Biochemist: The target is an anti-sigma factor antagonist from Acetobacteraceae.

Target sequence: MQLTIAEDTVGSATILAAQGRIDSNTSKQLGERLNALIEAGTPSVVIDLGELLYISSAGFRILLIAARLAEARGAGLALCGLSPEVRRLFDLGQFSRLFPIFATREEAVRQAG

Starting binder: SRLRELFEAAERRIRREAGPEAARSFREFMEQQFEDQEEEKREAGDDDELKEEIYEDLREIILFMFERHLENARRARRRRRQ

A model of the two together, with the target as the first chain:
Amino acid sequence: MQLTIAEDTVGSATILAAQGRIDSNTSKQLGERLNALIEAGTPSVVIDLGELLYISSAGFRILLIAARLAEARGAGLALCGLSPEVRRLFDLGQFSRLFPIFATREEAVRQAG
Amino acid sequence: SRLRELFEAAERRIRREAGPEAARSFREFMEQQFEDQEEEKREAGDDDELKEEIYEDLREIILFMFERHLENARRARRRRRQ
């Protein structure tokens, strides 16, 4: 039931790598981190979900909030590393069109530059 | 439940406005979320505040998907007229 978030900077992009579970107990941790980066003026944020085991409605909700904030602030916000199962869930939920989604963080960072 | 009733009403409207495939996608996604909700509620135990948050997150997702499906259908109708 744990979520670990690692932050890295590559070029102009800040990468948040989420490992574990995003659910009602853990989603605020990621949401607050995302919102803080966007409000601080970070030009581009990449969320790496390659080690994500699970995401619930709480996770989708914090991503919606972040997407709206990024749009309001002119920040880039992209995802990468979605497993086929998670990507399918994003597609079914209509979330795939809210974010650029890349296979790898390297691709996501390249497009941010 | 009240949440299930909201979901069923939204599904009927999506089927009517956007078609059966959109309604199927909506149902498939939400059934996964309801299954996950039961597990999260079990883990929450007696934490009523957390259970309320779980409810609200699901409610907002239902509303988000509902609006997206209707907007997509409206957009598709505009394209066909042009």

Structural biologist: Every structure here is a model, and every effect on binding is predicted from the modelled interface rather than measured.

Biochemist: Is F29P with R68E predicted to improve binding, or is it a liability?

Structural biologist: It's a predicted liability. Binder F29, in helix 2, nestles among target F60, L89, L92, G93 and F95; proline reaches only L92 and may strain the helix. Position 68, in helix 3, still touches target Q94. The starting design remains the current lead.

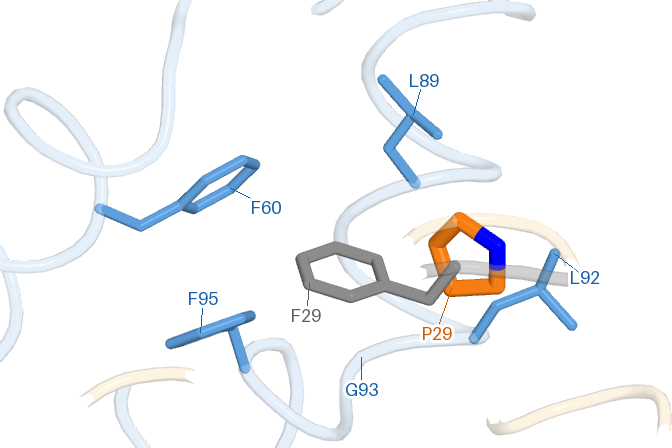
F29P beside target F60, L89, L92, G93 and F95, with the old side chain gray, the new one orange and target residues blue. Each close-up shows one of several predicted models, with close polar atoms joined by dashes; the discussion ignores those that don't recur across predictions.

Biochemist: In which direction do E28I, E53D and D57K push predicted binding?

Structural biologist: Nowhere much, so the current lead stays. Salt bridges to target R88, K28 and R61, respectively, disappear, and binder K57 meets target I65. The binder sits differently, though, so this says little about each bridge's worth.

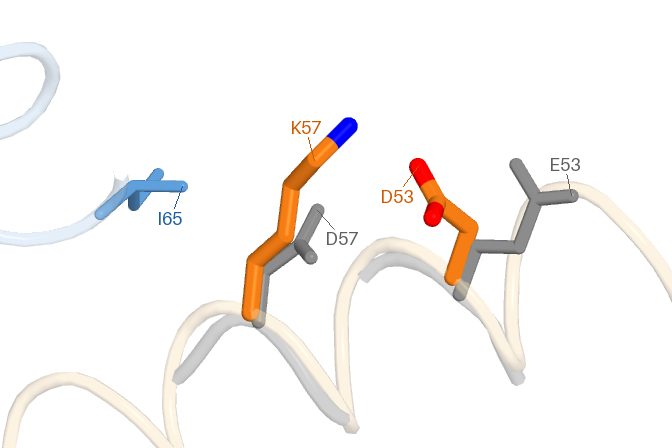
D57K and E53D with target I65, the old binder superimposed on the new pose.

Biochemist: Is Q33F with H69Y neutral in the predictions?

Structural biologist: No, it's detrimental. Position 33 trades a hydrogen bond to target S57's backbone for contact with target S56, S57 and F60, while binder Y69 hydrogen-bonds to target L92's backbone. Binder L58 leaves target S57. The rings may be awkwardly bulky, but neither can be singled out.

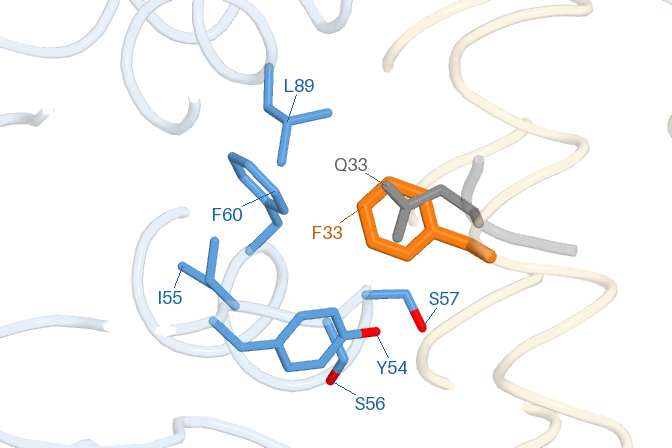
Q33F near target S56, S57 and F60.

Biochemist: Should H69V alone help or hurt?

Structural biologist: Neither; it's predicted to be about neutral, and isn't kept. Valine touches target Q94 as histidine does, suggesting this contact needs no ring.

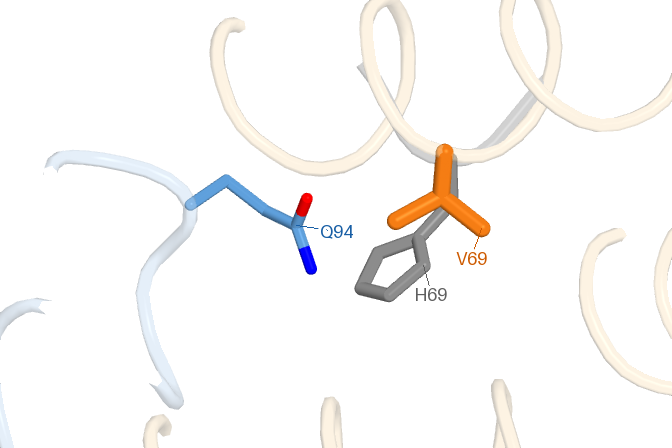
H69V beside target Q94.

Biochemist: Which way does F29Q move predicted binding?

Structural biologist: Sharply downward, with no reliable bound arrangement. A polar amide probably cannot replace the ring in the target's hydrophobic patch. As a lone replacement, it shows how much binder F29 matters.

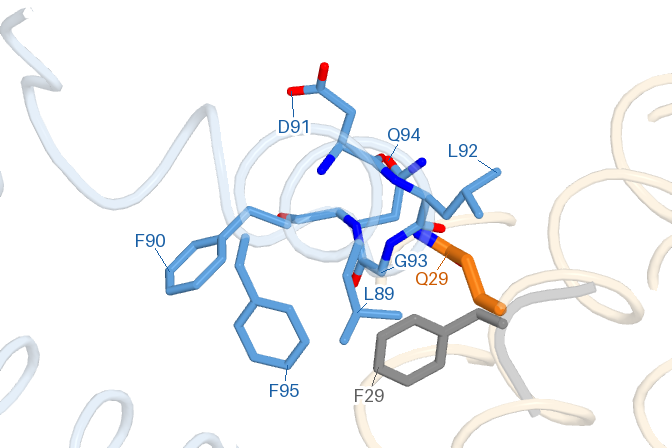
F29Q superimposed on the earlier pose, near target L89, L92, G93 and F95.

Biochemist: Are E28F and F29L expected to be neutral?

Structural biologist: No, strongly detrimental, and again the binder's placement is uncertain. The mutant removes both the acid that pairs with target R88 and the F29 ring. Leucine may fill the patch poorly, but it isn't tested alone.

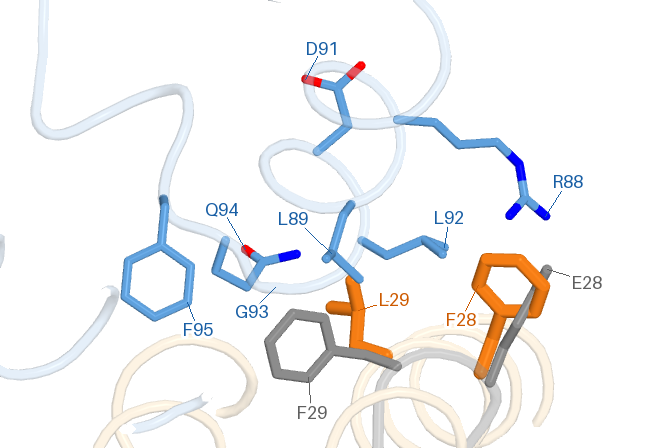
F29L and E28F superimposed on the earlier pose, near target R88, L89, L92 and F95.

Biochemist: Is D36N a predicted gain or a liability?

Structural biologist: A gain, and it becomes the current lead. Both side chains, in helix 2, rest against target Y54 and hydrogen-bond to it, so the contacts don't explain it. Perhaps an uncharged amide is easier to shield from water.

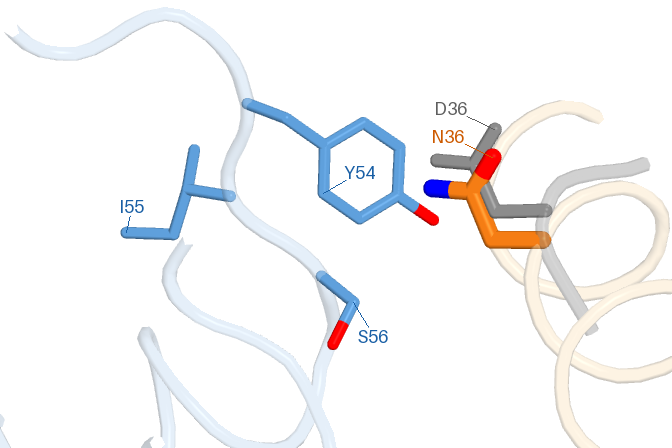
D36N beside target Y54, I55 and S56.

Biochemist: Where do F29Y, I61M and F64W take predicted binding?

Structural biologist: Downward. Binder Y29 gains a hydrogen bond to target S57 but loses F95. In helix 3, M61 loses target F60, and W64 loses target L64 and Q94. Polar contacts rearrange too. These larger side chains seem to fit the hydrophobic surface less well together.

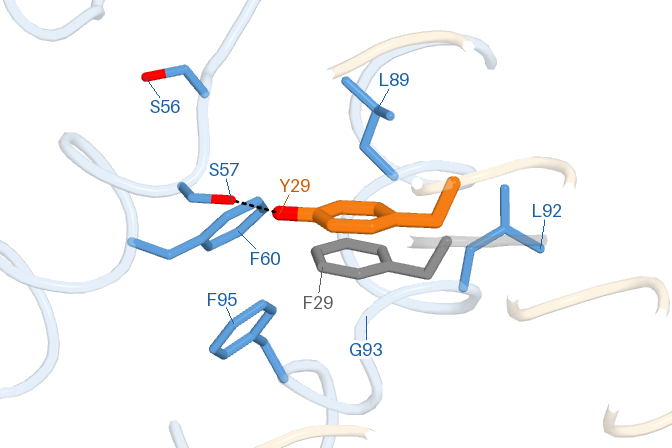
F29Y among target S57, F60, L89, L92, G93 and F95.

Biochemist: Do the predictions treat E56Y with D57Y as neutral?

Structural biologist: No, as detrimental. Binder Y56 finds no lasting partner. Y57 lies against target S24, A58 and R61 without the salt bridge to R61, which binder E60 takes up. Further along helix 3, contacts with target Q94 and F95 are lost, perhaps because the added bulk shifts it.

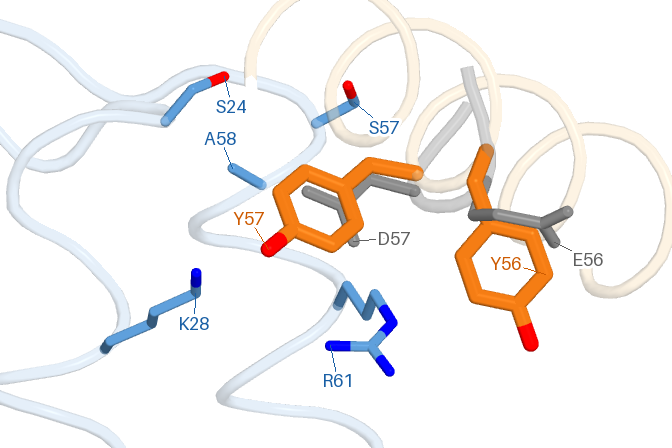
D57Y and E56Y near target S24, A58 and R61.

Biochemist: Would R80A improve binding or weaken it?

Structural biologist: Neither, by prediction, and it isn't kept. Near the binder's C-terminus, neither arginine nor alanine engages the target.

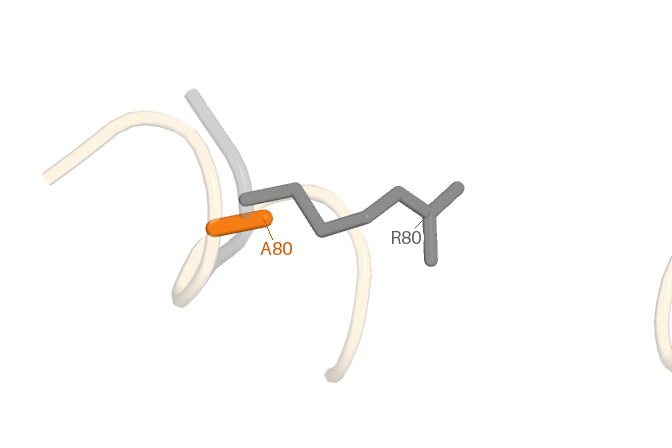
R80A, with no target residue close enough to draw.

Biochemist: In which direction do Y55F, D57N and R68P push computed binding?

Structural biologist: Downward. Position 55 stays out of contact, and binder N57 keeps a hydrogen bond to target R61 without the charge pairing. Binder P68, H69 and N72 all lose target Q94, which would fit proline disturbing helix 3, though that isn't isolated.

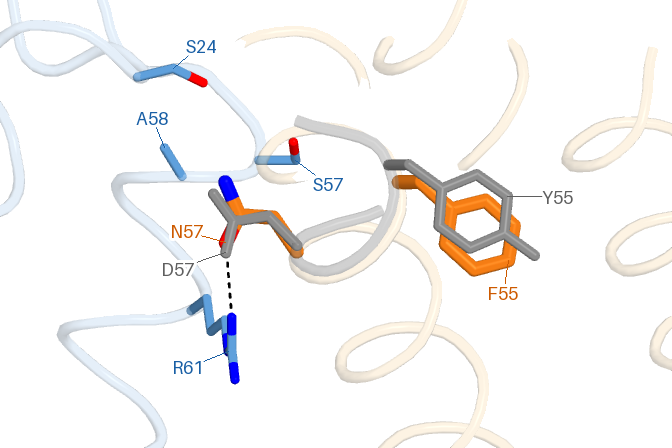
D57N and Y55F near target S24, S57, A58 and R61.

Biochemist: Is R68M with R75K neutral for predicted binding?

Structural biologist: No, it's beneficial, and both join D36N in the current lead. Binder M68 still touches target Q94 and adds a backbone hydrogen bond with target R97. Losing a positive charge near R97 might help, but binder K75, whose predecessor makes no stable contact, brings one close to it. The credit can't be divided.

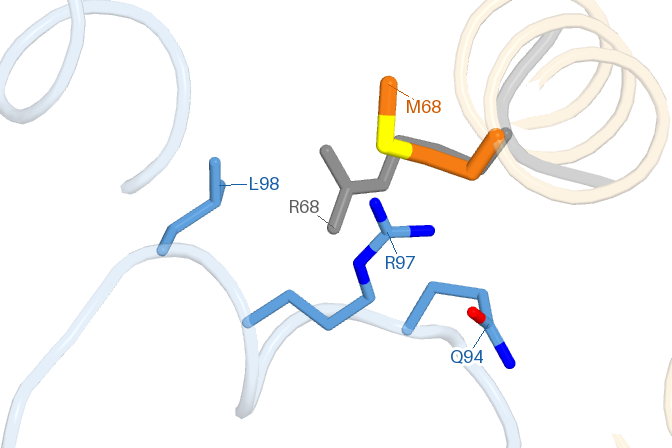
R68M beside target Q94, R97 and L98.

Biochemist: Are F29N, N36L and E40L expected to help or hurt?

Structural biologist: To hurt badly; no dependable complex emerges. The F29 ring goes, along with the groups that hydrogen-bond from binder N36 to target Y54 and from binder E40 to target S24 and S56. Judging by F29Q, losing the ring could suffice.

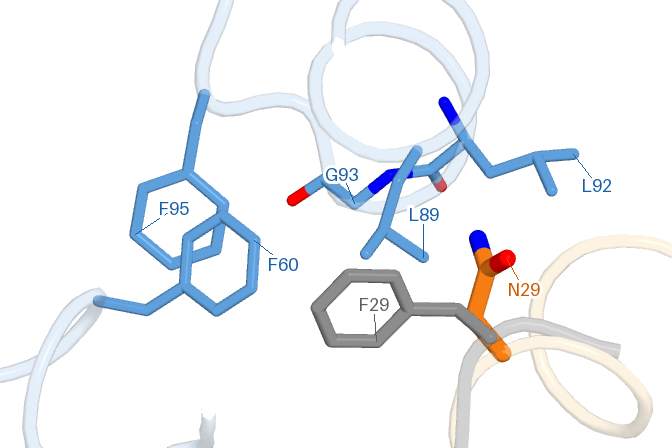
F29N superimposed on the earlier pose, near target F60, L89, L92, G93 and F95.

Biochemist: Which way does A22N send predicted binding?

Structural biologist: Downward. Alanine here in helix 2 has no regular partner, whereas asparagine hydrogen-bonds to target Q94. Despite other gains around binder E40 and L50, helix 3 loses packing against target S57, R61 and F95. The new bond may come at the cost of overall fit.

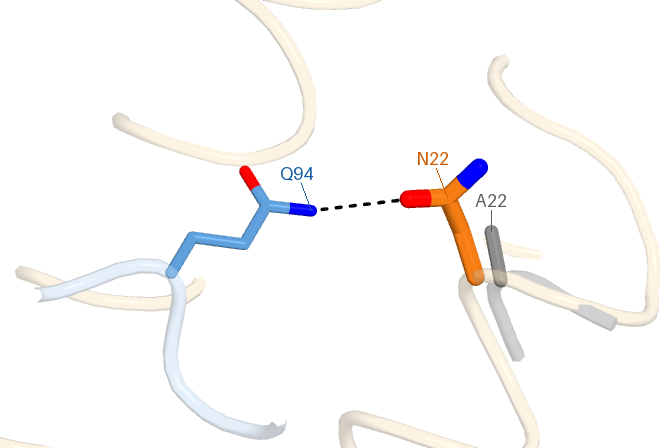
A22N beside target Q94.

Biochemist: Are Q33M, D57A and E60F neutral in the model?

Structural biologist: No, they're beneficial, and all enter the current lead. Binder M33 exchanges a hydrogen bond for packing against target S57 and F60. Little A57 still touches target S57 and A58, and binder F60 extends position 60's reach from target R61 to L64 and I65. Binder S25 gains hydrogen bonds too. Together, broader nonpolar contact plausibly outweighs losses such as binder E28's bridge to target R88.

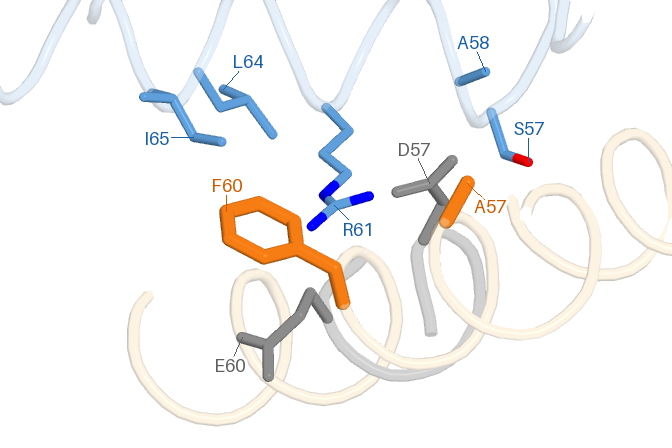
D57A and E60F near target S57, A58, R61, L64 and I65.

Biochemist: Is E28I with F29P a predicted improvement or a liability?

Structural biologist: A large liability. Binder I28 loses target L92, and P29 retains only target G93 from the hydrophobic patch. The hydrogen bonds from binder S25 vanish as well. The added packing elsewhere apparently cannot stand in for this region.

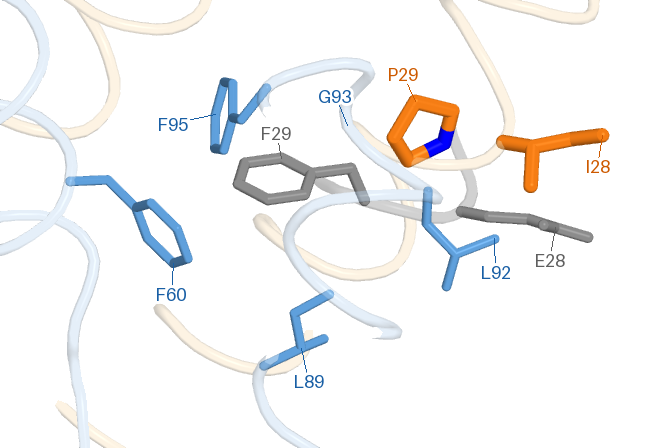
F29P and E28I near target F60, L89, L92, G93 and F95.

Biochemist: In which direction do I61V and H69V push predicted binding?

Structural biologist: Upward, and both are kept. Binder V61 holds target S57 but releases F60 and R61, while position 69 only grazes target Q94 either way. Binder E28 regains its bridge to target R88, and N36 bonds to target I55's backbone, though S25 loses its bonds. H69V is neutral in the starting design, hinting that the smaller residue at 61 lets the helices settle, but I61V isn't tested alone.

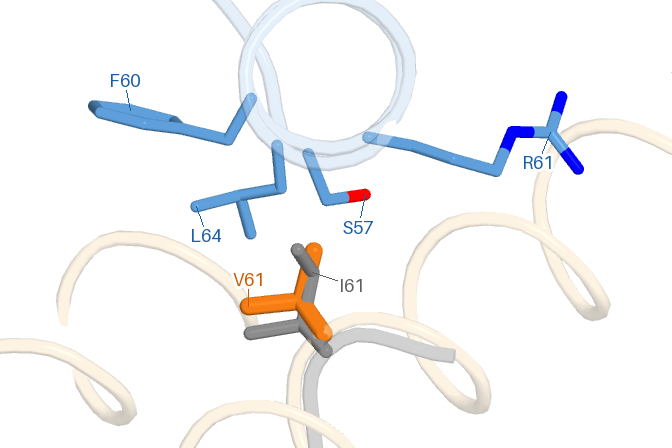
I61V beside target S57, F60, R61 and L64.

Biochemist: Which design comes out best overall?

Structural biologist: That last mutant, carrying Q33M, D36N, D57A, E60F, I61V, R68M, H69V and R75K. It is predicted to bind far better than the start, with a confidently modelled interface.

Final binder: SRLRELFEAAERRIRREAGPEAARSFREFMEQMFENQEEEKREAGDDDELKEEIYEALRFVILFMFEMVLENARKARRRRRQ

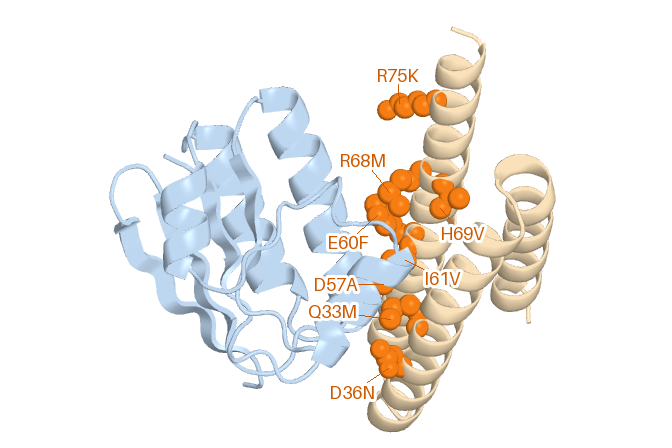
The final complex, with the target pale blue, the binder pale orange and side chains that differ from the start as orange spheres.

Biochemist: What does this target want from a binder?

Structural biologist: The predictions favor, above all, phenylalanine at binder position 29, against target F60, L89, L92 and F95. Every mutant replacing it fares worse. Around it they favor nonpolar coverage: binder M33 against target F60 and L89, binder F60 against target L64 and I65, and binder F64, M65 and M68 across target L64, G93, F95 and L98. Small residues at binder positions 57 and 61 face target S57, though their support comes only from combined replacements.

At the rim, they favor uncharged N36 beside target Y54. The best design also keeps binder E40 hydrogen-bonded to target S24 and S56, and binder E28 paired with target R88.

They discourage proline in the contacting helices, polar replacements for F29 and, more tentatively, aromatic bulk at 33 or 57. An extra hydrogen bond, as with A22N, may not repay the packing it disturbs.